Target, a conserved domain protein from Acaryochloris (possibly one domain of a longer chain): MAENGVQDRVKLVFSDILDIDLQTISDDLGPDNCDSWDSMNNLRLITALEEEFSISFSMEEISSMVDISRVFELIESKS
Starting binder, a nanobody of 112 residues: EVQLVESGGGLVQAGGSLRLSCVASGISIDGKRMAWYRQPPGNERDWVATIASGGTAYADSVKGRFTVSRDNAKNTLYLQMNSLEPEDTATYYCWDPKNKIWGQGTLVTVSS

Predicted complex (target, then binder):
């Protein structure tokens, strides 16, 4: 198994951008259960994730980000 | 202008310890997401550790042996490396992802 720390690094980005405690971030975190994950912060999250992992997301991929677990999957597929 | 300058590298025997420093200038590191990477000889740069306001994360190969921390008064990022192994031999870099700034690197050589 490759070591990459994807989930931990994604959670740190979310904690930083959404201004939420790292320990409160569950694998089902999404806009429906996180008030600070609004449209403005969604853009900031996408930008920060692209920087962190040196990747680009397509419009379809961005639309599919219904929770943090989907973000894990997308980043893992692009590495 | 923003600069990151690493120091503390050197030659150490396996099982030994080193502490690396990364002094920042032109920005405050307080609360900022910062990282350590390493580049083994002849290989690509690999992520080692990240520190952010919400906590820290480590590559699996260094968990339990390496600790990232910072001293805001000295504007300095640290990497404490314990139980060093020959596989830890690399040039170590600090990284500011928001400003896209790398340091110059500090060489760590772990001999058996």
């Amino acid at each position: 198994m490759a070591e990459n720390g994807v989930q931990d690094r994604v959670k740190l980005v979310f904690s930083d951008i959404l201004d939420i405690d790292l320990q409160t971030i569950s694998d089902d975190l999404g806009p429906d259960n996180c008030d600070s994950w609004d449209s403005m912060n969604n853009l900031r999250l996408i930008t920060a994730l692209e920087e962190e992992f040196s990747i680009s997301f397509s419009m379809e991929e961005i639309s599919s980000m219904v929770d943090i677990s989907r973000v894990f999957e997308l980043i893992e597929s692009k590495s | 202008e923003v600069q990151l300058v690493e120091s503390g590298g050197g030659l150490v025997q396996a099982g030994g310890s080193l502490r690396l420093s990364c002094v920042a200038s032109g920005i405050s590191i307080d609360g900022k997401r910062m990282a350590w990477y390493r580049q083994p000889p002849g290989n690509e740069r690999d992520w080692v550790a990240t520190i952010a306001s919400g906590g820290t994360a480590y590559a699996d190969s260094v968990k339990g042996r390496f600790t990232v921390s910072r001293d805001n008064a000295k504007n300095t990022l640290y990497l404490q490396m314990n139980s060093l192994e020959p596989e830890d031999t690399a040039t170590y870099y600090c990284w500011d992802p928001k400003n896209k700034i790398w340091g110059q690197g500090t060489l760590v050589t772990v001999s058996s």

The site is a strongly acidic face of the target. One helix supplies Asp8, Arg9, Leu12, Val13, Ser15, Asp16 and Ile17, and another supplies Ala48, Glu51 and Glu52. Loop residues Asn4, Gly5, Asp19 and Ile20 complete it. Leu12 and Val13 offer a small greasy patch among the charges.

In the starting binder, Arg33 in CDR1 rests against the target's Val13 and pairs with Asp16 and Glu52. In CDR2, Thr50 meets Leu12 and Ala57 meets Asp8. From the framework, Trp47 covers Asn4, Gly5 and Arg9, Tyr37 hydrogen-bonds to Arg9, Asp60 lies against Glu3, and Lys63 pairs with Asp8. Binder numbers simply count along the chain shown, not along an antibody scheme.

Nothing here was measured: the structures and the effects on binding are all computed. Each round changes the current lead, which begins as the starting binder.

What does Thr50Tyr do, putting a large aromatic ring in place of a small polar side chain in CDR2?

Result. Predicted affinity falls sharply, and the starting binder remains the current lead. Thr50 sits against the target's Leu12. With Tyr50 the model finds no placement it can trust, so the new contacts can't be read. The ring's extra bulk may be too much for this spot.

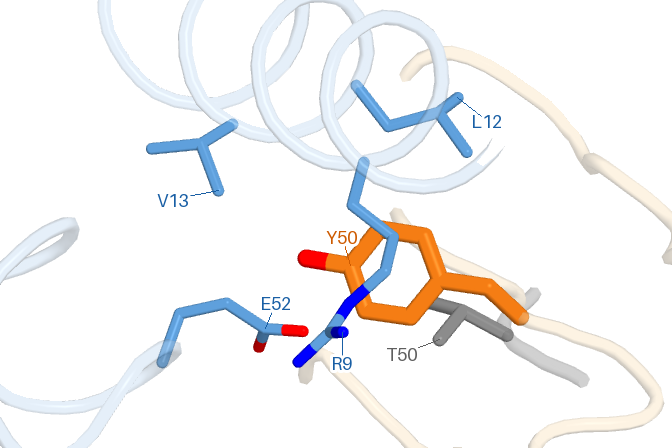
Thr50Tyr near the target's Arg9, Leu12, Val13 and Glu52, with the old side chain in gray, the new one in orange and target residues in blue. Dashes in these pictures mark polar contacts in a single prediction; a bond that most other predictions lack is treated as absent in the text.

What if two neighbors late in CDR2 both grow, through Thr56Trp and Ala57Thr?

Result. The pair is disfavored by the calculation, and the lead doesn't change. Thr56 only grazes Leu12, while Ala57 rests on Asp8. No dependable placement emerges for the variant. Added size is a plausible problem, but the two substitutions arrive together and can't be judged separately.

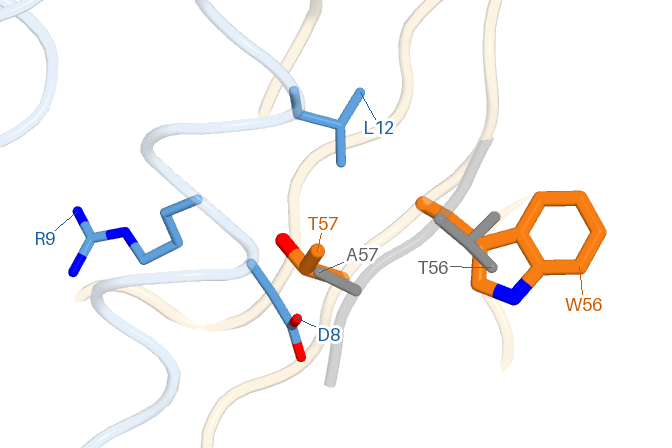
Thr56Trp and Ala57Thr, with the target's Asp8, Arg9 and Leu12.

How does the tip of CDR2 fare with Ser53Arg and Gly54Asn, which bring in a long positive side chain and a polar amide?

Result. Predicted affinity rises by a large margin, so both substitutions are carried forward. Ser53 and Gly54 make only glancing contacts. Arg53 pairs with Asp16 and Asp19 and hydrogen-bonds to the backbone of Asp16; Asn54 hydrogen-bonds to Ser15, at both its side chain and its backbone. Elsewhere, Arg33 gains a hydrogen bond to the backbone of Ala48, and Thr50 gains one to Glu52. Positive charge facing acidic residues probably helps, though this round doesn't divide the credit.

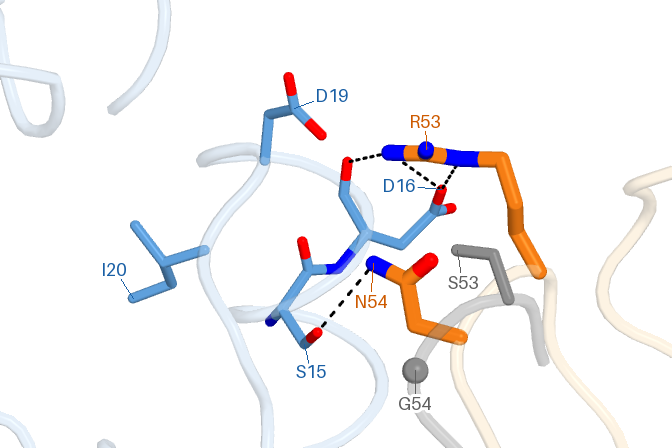
Ser53Arg and Gly54Asn, with the target's Ser15, Asp16, Asp19 and Ile20.

What follows when the same two positions become glycine and an acid, through Arg53Gly and Asn54Asp?

Result. The calculation strongly disfavors this pair, and the current lead keeps Arg53 and Asn54. Arg53's links to Asp16 and Asp19 vanish, as do Asn54's to Ser15, and neither new residue holds a steady contact. Arg33 picks up a salt bridge with Asp16, but Trp47 loses its contact with Asn4. Losing a positive charge and adding a negative one likely suits an acidic surface badly.

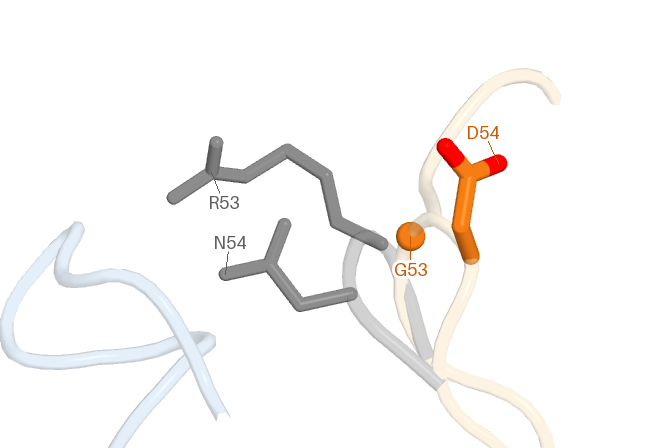
Arg53Gly and Asn54Asp, with the old binder laid onto the new pose and no target residue close enough to be drawn.

Does Thr50Tyr behave differently in this lead when it is joined by Gly55Asn, another CDR2 substitution?

Result. No: predicted affinity again drops heavily, and the lead stays as it is. Thr50 now touches Leu12 and hydrogen-bonds to Glu52, while Gly55 lies close to Leu12 with little contact. The variant has no reliable modelled placement. Both substitutions add bulk, which may crowd the surface, but their shares can't be separated.

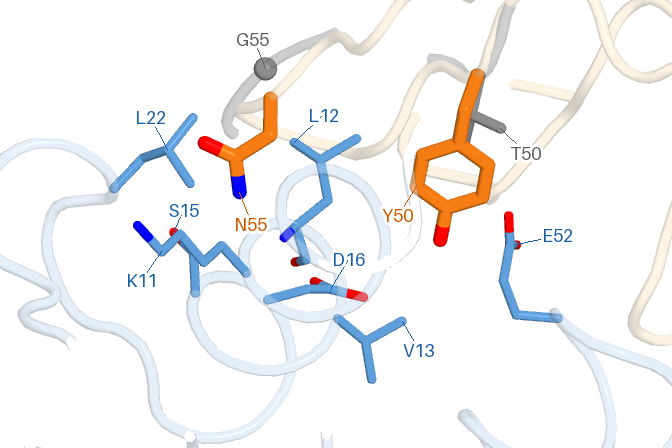
Thr50Tyr and Gly55Asn laid onto the earlier design's pose, with the target's Lys11, Leu12, Val13, Ser15, Asp16, Leu22 and Glu52.

What does Thr56Leu do, exchanging a small polar side chain in CDR2 for a larger greasy one?

Result. Predicted affinity falls, and Thr56 is kept. Leu56 gains almost nothing, only brushing Leu12 and Leu22. Meanwhile Thr50 loses its hydrogen bond to Glu52, and Arg33 gives up its contacts with Glu52's side chain surface and Ala48's backbone, though it gains a salt bridge with Asp16. The cost seems to lie in these neighboring shifts rather than at residue 56 itself.

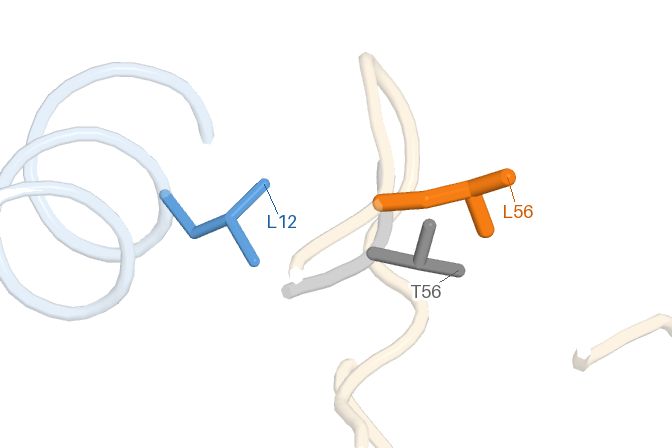
Thr56Leu beside the target's Leu12.

Can position 55 in CDR2 take the largest side chain of all, in Gly55Trp?

Result. It is strongly disfavored by the calculation, so Gly55 stays in the lead. The glycine lies near Leu12 without pressing on it. Once tryptophan is there, the model offers no placement worth reading. A residue this close to the target may simply leave no room for a bulky ring.

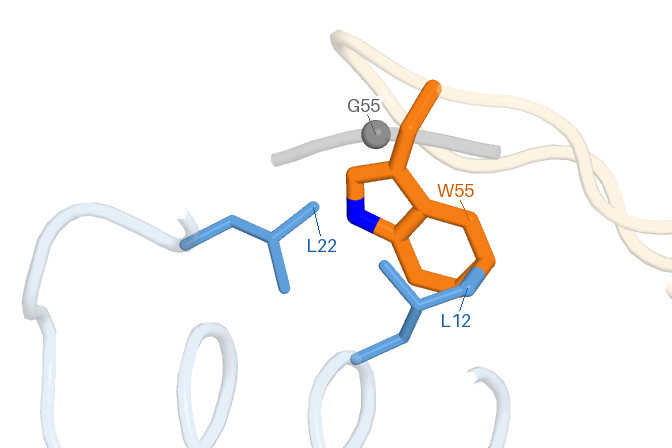
Gly55Trp, with the target's Leu12 and Leu22.

What happens in CDR3 with Lys98Tyr, where a positive side chain gives way to an aromatic one?

Result. A steep drop in predicted affinity leaves Lys98 in place. The lysine lies against Glu51; Tyr98 instead hydrogen-bonds to Asp16. Other new contacts appear, including Lys100 against Glu51 and Asn54 to the backbone of Ile20. Arg33, however, exchanges its salt bridge with Glu51 for one with Asp16 and loses contacts with Ala48 and Glu52. The missing positive charge near Glu51 is a likely part of the cost.

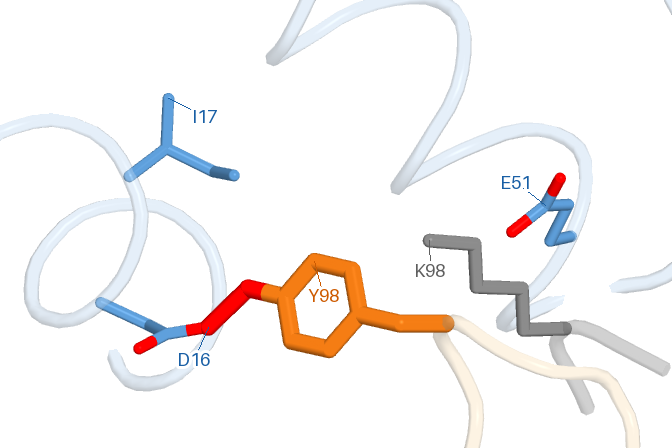
Lys98Tyr, with the target's Asp16, Ile17 and Glu51.

How does the lead respond to Arg33Asn in CDR1 together with Thr56Ser in CDR2?

Result. Predicted affinity falls by a wide margin, and neither substitution is kept. Arg33 pairs with Glu51 and Glu52, covers Val13 and hydrogen-bonds to the backbone of Ala48; Thr56 does little. The altered binder has no trustworthy modelled placement. Asparagine is shorter and uncharged, so it can't replace arginine's salt bridges, although the pairing leaves the blame formally shared.

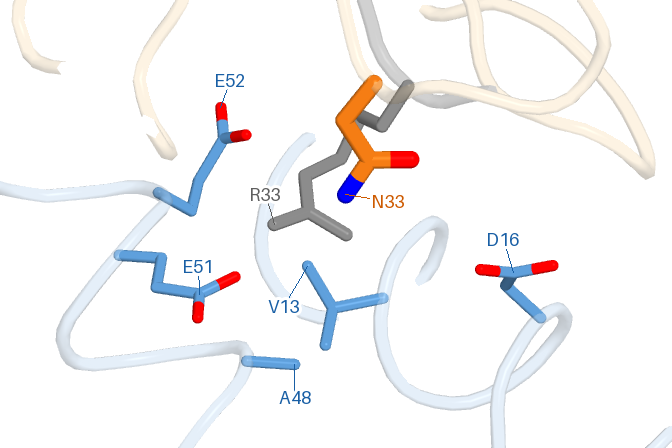
Arg33Asn, with the target's Val13, Asp16, Ala48, Glu51 and Glu52.

Could an aromatic residue serve at position 33, with Arg33Tyr made alongside Pro97Ser in CDR3?

Result. This pair, too, is heavily disfavored by the calculation, and the lead is unchanged. Tyr33 is hardly idle: it touches Leu12, Val13, Asp16 and Glu52, and hydrogen-bonds to Glu52. But the salt bridges of Arg33 are gone, Ser97 loses Pro97's contact with Glu51, and Thr50 no longer hydrogen-bonds to Glu52. Contact without positive charge appears to be a poor exchange here, though two substitutions are involved.

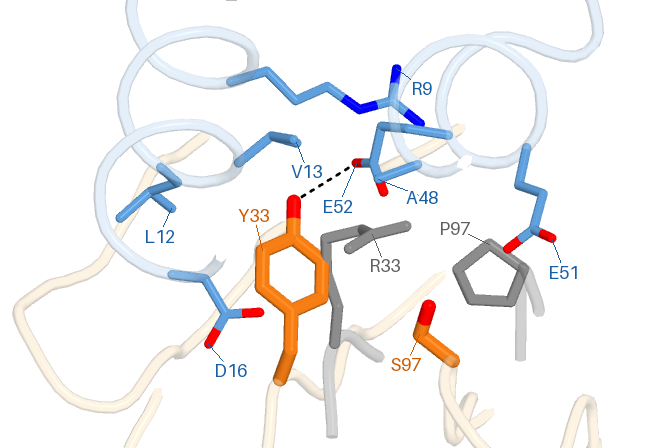
Arg33Tyr and Pro97Ser, with the target's Arg9, Leu12, Val13, Asp16, Ala48, Glu51 and Glu52.

What if Arg33Asn is paired instead with Lys98His in CDR3?

Result. Predicted affinity again falls far below that of the current lead, which keeps Arg33 and Lys98. Those two residues both address Glu51, and Arg33 also pairs with Glu52. No confident arrangement is found for the variant. Weakening the positive charge that faces these acids is a reasonable suspect, but the round can't say which loss matters more.

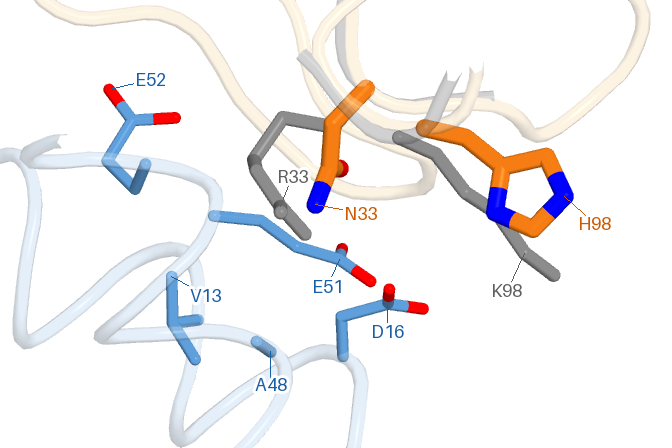
Arg33Asn and Lys98His laid onto the earlier design's pose, with the target's Val13, Asp16, Ala48, Glu51 and Glu52.

What do Lys32Arg in CDR1 and Pro97Met in CDR3 do together, the first keeping its charge and the second gaining a longer, flexible side chain?

Result. The calculation favors the pair, and both substitutions join the lead. Residue 32 has no steady target contact before or after. Met97 covers Glu52 as well as Glu51, where Pro97 reaches only Glu51. Arg33 resettles, gaining a salt bridge with Asp16 and contact with Ala48 while leaving Val13, and Thr50 now touches Glu52. Methionine's greater reach may help, but the credit belongs to the pair.

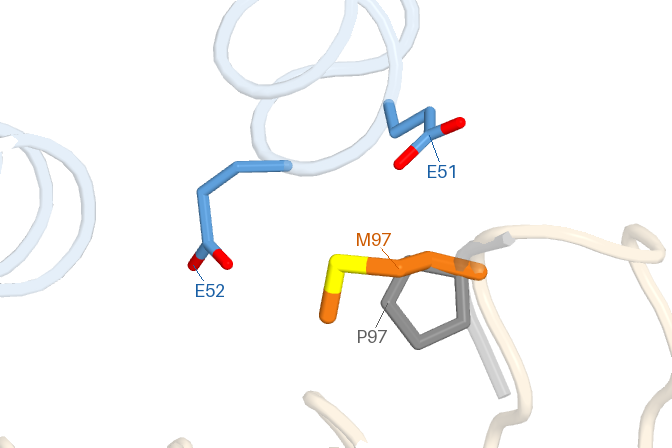
Pro97Met, with the target's Glu51 and Glu52.

Is there space for a larger greasy residue at position 52 in CDR2, as in Ala52Leu?

Result. Predicted affinity plunges, and Ala52 is retained. The alanine already rests directly on Leu12 and Asp16. For Leu52 there is no dependable modelled placement. With the small side chain already touching the target, extra size probably has nowhere to go.

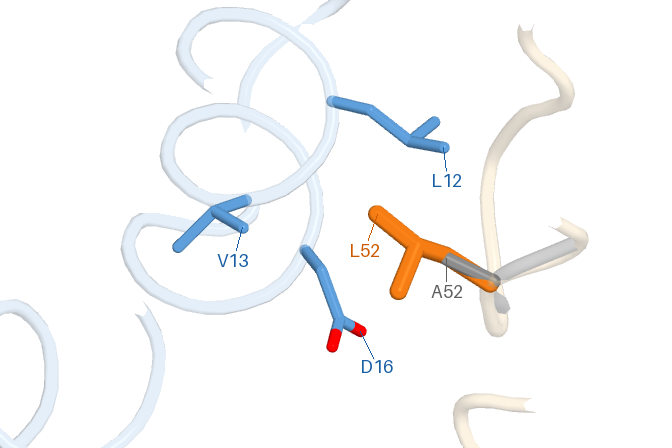
Ala52Leu laid onto the earlier design's pose, with the target's Leu12, Val13 and Asp16.

What does Arg53Gly do by itself, with Asn54 left in place?

Result. The predicted loss is large, so Arg53 remains in the lead. Its salt bridges with Asp16 and Asp19 disappear, along with its hydrogen bond to the backbone of Asp16, leaving Gly53 with only a faint touch on Asp16. Thr50 and Met97 also lose contacts, with Glu52 and Glu51 respectively. As a single substitution, this ties the loss to position 53, most likely through the missing positive charge.

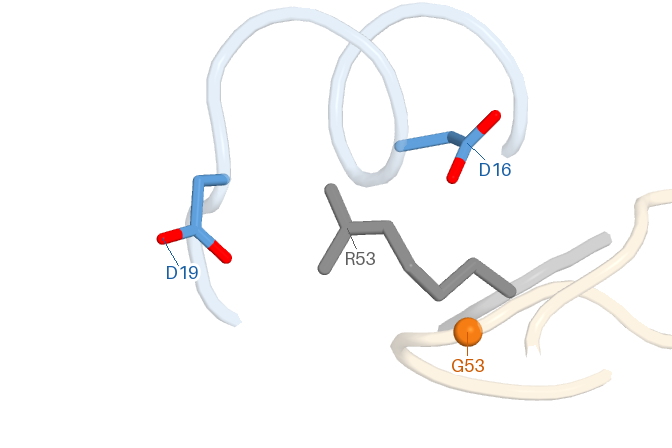
Arg53Gly, with the target's Asp16 and Asp19.

How do Arg32Lys and Met97Ser fare, returning lysine to CDR1 and placing a short polar residue in CDR3?

Result. Together they are strongly disfavored by the calculation, and Arg32 and Met97 stay. Residue 32 still makes no steady contact. Ser97 touches Glu51 but not Glu52, and Thr50 also leaves Glu52. Arg33 regains Val13, the backbone of Ala48 and a salt bridge with Glu52, which evidently doesn't make up the difference. The shorter side chain at 97 may contribute; its share isn't isolated.

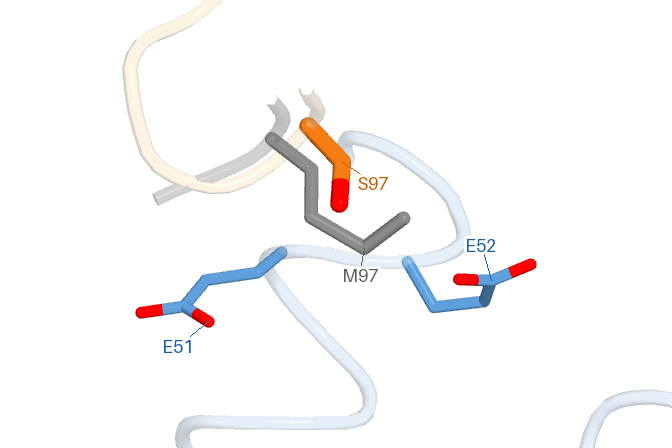
Met97Ser, with the target's Glu51 and Glu52.

Is serine, among the smallest of side chains, acceptable at position 55 as Gly55Ser?

Result. Even this modest substitution brings a large fall in predicted affinity, and the lead keeps Gly55. The glycine only skims Leu12, so there is little contact to lose. The serine variant has no reliable modelled placement. The position may tolerate no side chain at all, though the contacts themselves don't prove it.

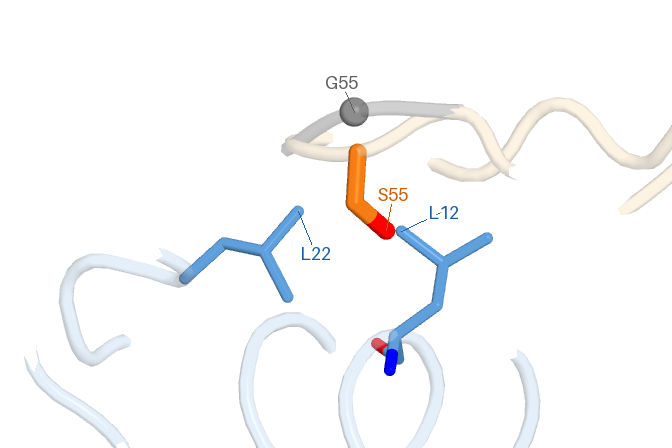
Gly55Ser laid onto the earlier design's pose, with the target's Leu12 and Leu22.

What about Thr56Val in CDR2, a swap of similar size that trades polarity for greasiness?

Result. Predicted affinity rises, and Val56 enters the lead. The contacts give little reason: both residues merely graze Leu12, and nothing else shifts noticeably. A less polar side chain near a leucine is reasonable chemistry, but the cause remains open.

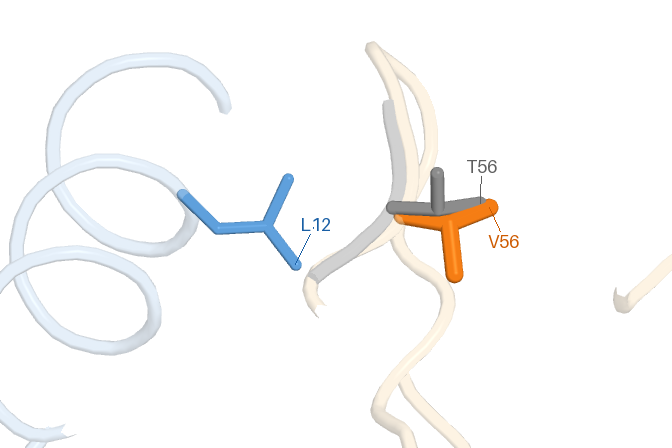
Thr56Val beside the target's Leu12.

What happens when Val56Thr and Met97Pro are made together, restoring earlier residues in CDR2 and CDR3 while Arg32 stays?

Result. The double substitution is disfavored by the calculation, and Val56 and Met97 remain. Residue 56 touches Leu12 as lightly as before. Pro97 keeps Glu51 but loses Glu52, and Thr50 loses Glu52 too. Arg33 trades Asp16 and Ala48 for Val13 and Glu52. Proline's shorter reach could matter, but the fall belongs to both changes.

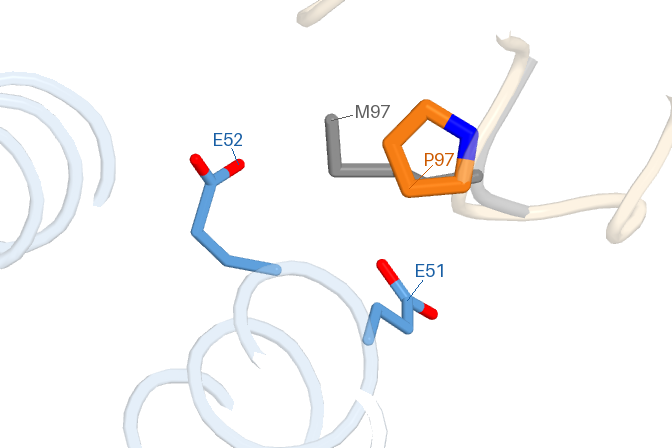
Met97Pro, with the target's Glu51 and Glu52.

And Arg33Asn on its own, with no second substitution to cloud the reading?

Result. Predicted affinity collapses relative to the current lead, which keeps Arg33. There the arginine pairs with Asp16 and Glu51 and rests on Ala48. The asparagine variant has no confident placement. This time the effect belongs to position 33 alone, and the loss of a long, positively charged side chain is the likeliest reason.

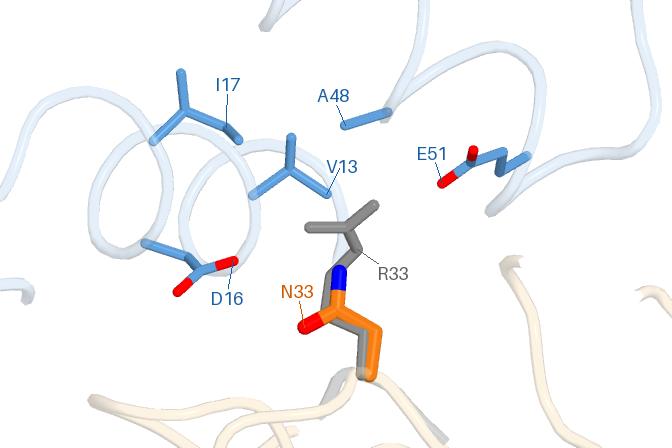
Arg33Asn laid onto the earlier design's pose, with the target's Val13, Asp16, Ile17, Ala48 and Glu51.

The best design overall is therefore the lead carrying Lys32Arg, Ser53Arg, Gly54Asn, Thr56Val and Pro97Met. Its predicted affinity is far above that of the starting binder, and its interface is modelled with confidence.

Best design: EVQLVESGGGLVQAGGSLRLSCVASGISIDGRRMAWYRQPPGNERDWVATIARNGVAYADSVKGRFTVSRDNAKNTLYLQMNSLEPEDTATYYCWDMKNKIWGQGTLVTVSS

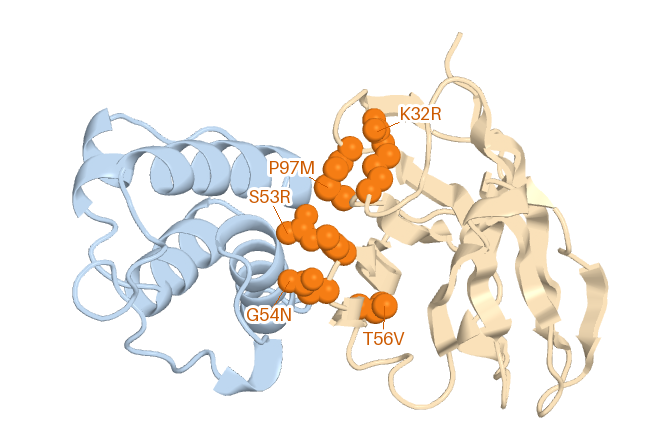
The whole final complex, with the target in pale blue, the binder in pale orange and the side chains that differ from the start as orange spheres.

What does this target want from a binder? Above all, the predictions favor long, positive side chains facing its acids. Arg33 answers Asp16 and Glu51, and Arg53 answers Asp16; removing either one alone is predicted to be very costly. Lys98, beside Glu51, also looks worth keeping, since tyrosine there fares badly and histidine does too, though only alongside Arg33Asn. Lys63 pairs with Asp8 but is never varied.

Next come close-fitting small residues in CDR2. The predictions favor alanine at 52 and glycine at 55, where even serine is disfavored. Threonine suits 50, touching Leu12 and Glu52, while tyrosine does poorly in both of its trials. Ala57 probably belongs in this group, but its only substitution comes with another.

Asn54 suits Ser15 through hydrogen bonds, yet its own share is never isolated. Met97 covers Glu51 and Glu52 better than proline or serine, again only in paired changes. At 56, valine is favored and leucine is not, for reasons the contacts leave unclear. Arg32 touches nothing steadily, so its value is uncertain.

What to avoid, on these predictions, is negative charge or lost positive charge near Asp16, Asp19 and Glu51, and added bulk where CDR2 runs close to Leu12. Trp47 offers useful cover over Asn4, Gly5 and Arg9. Asp60 sits near Asp8, like charge beside like charge, and remains an untested place to look.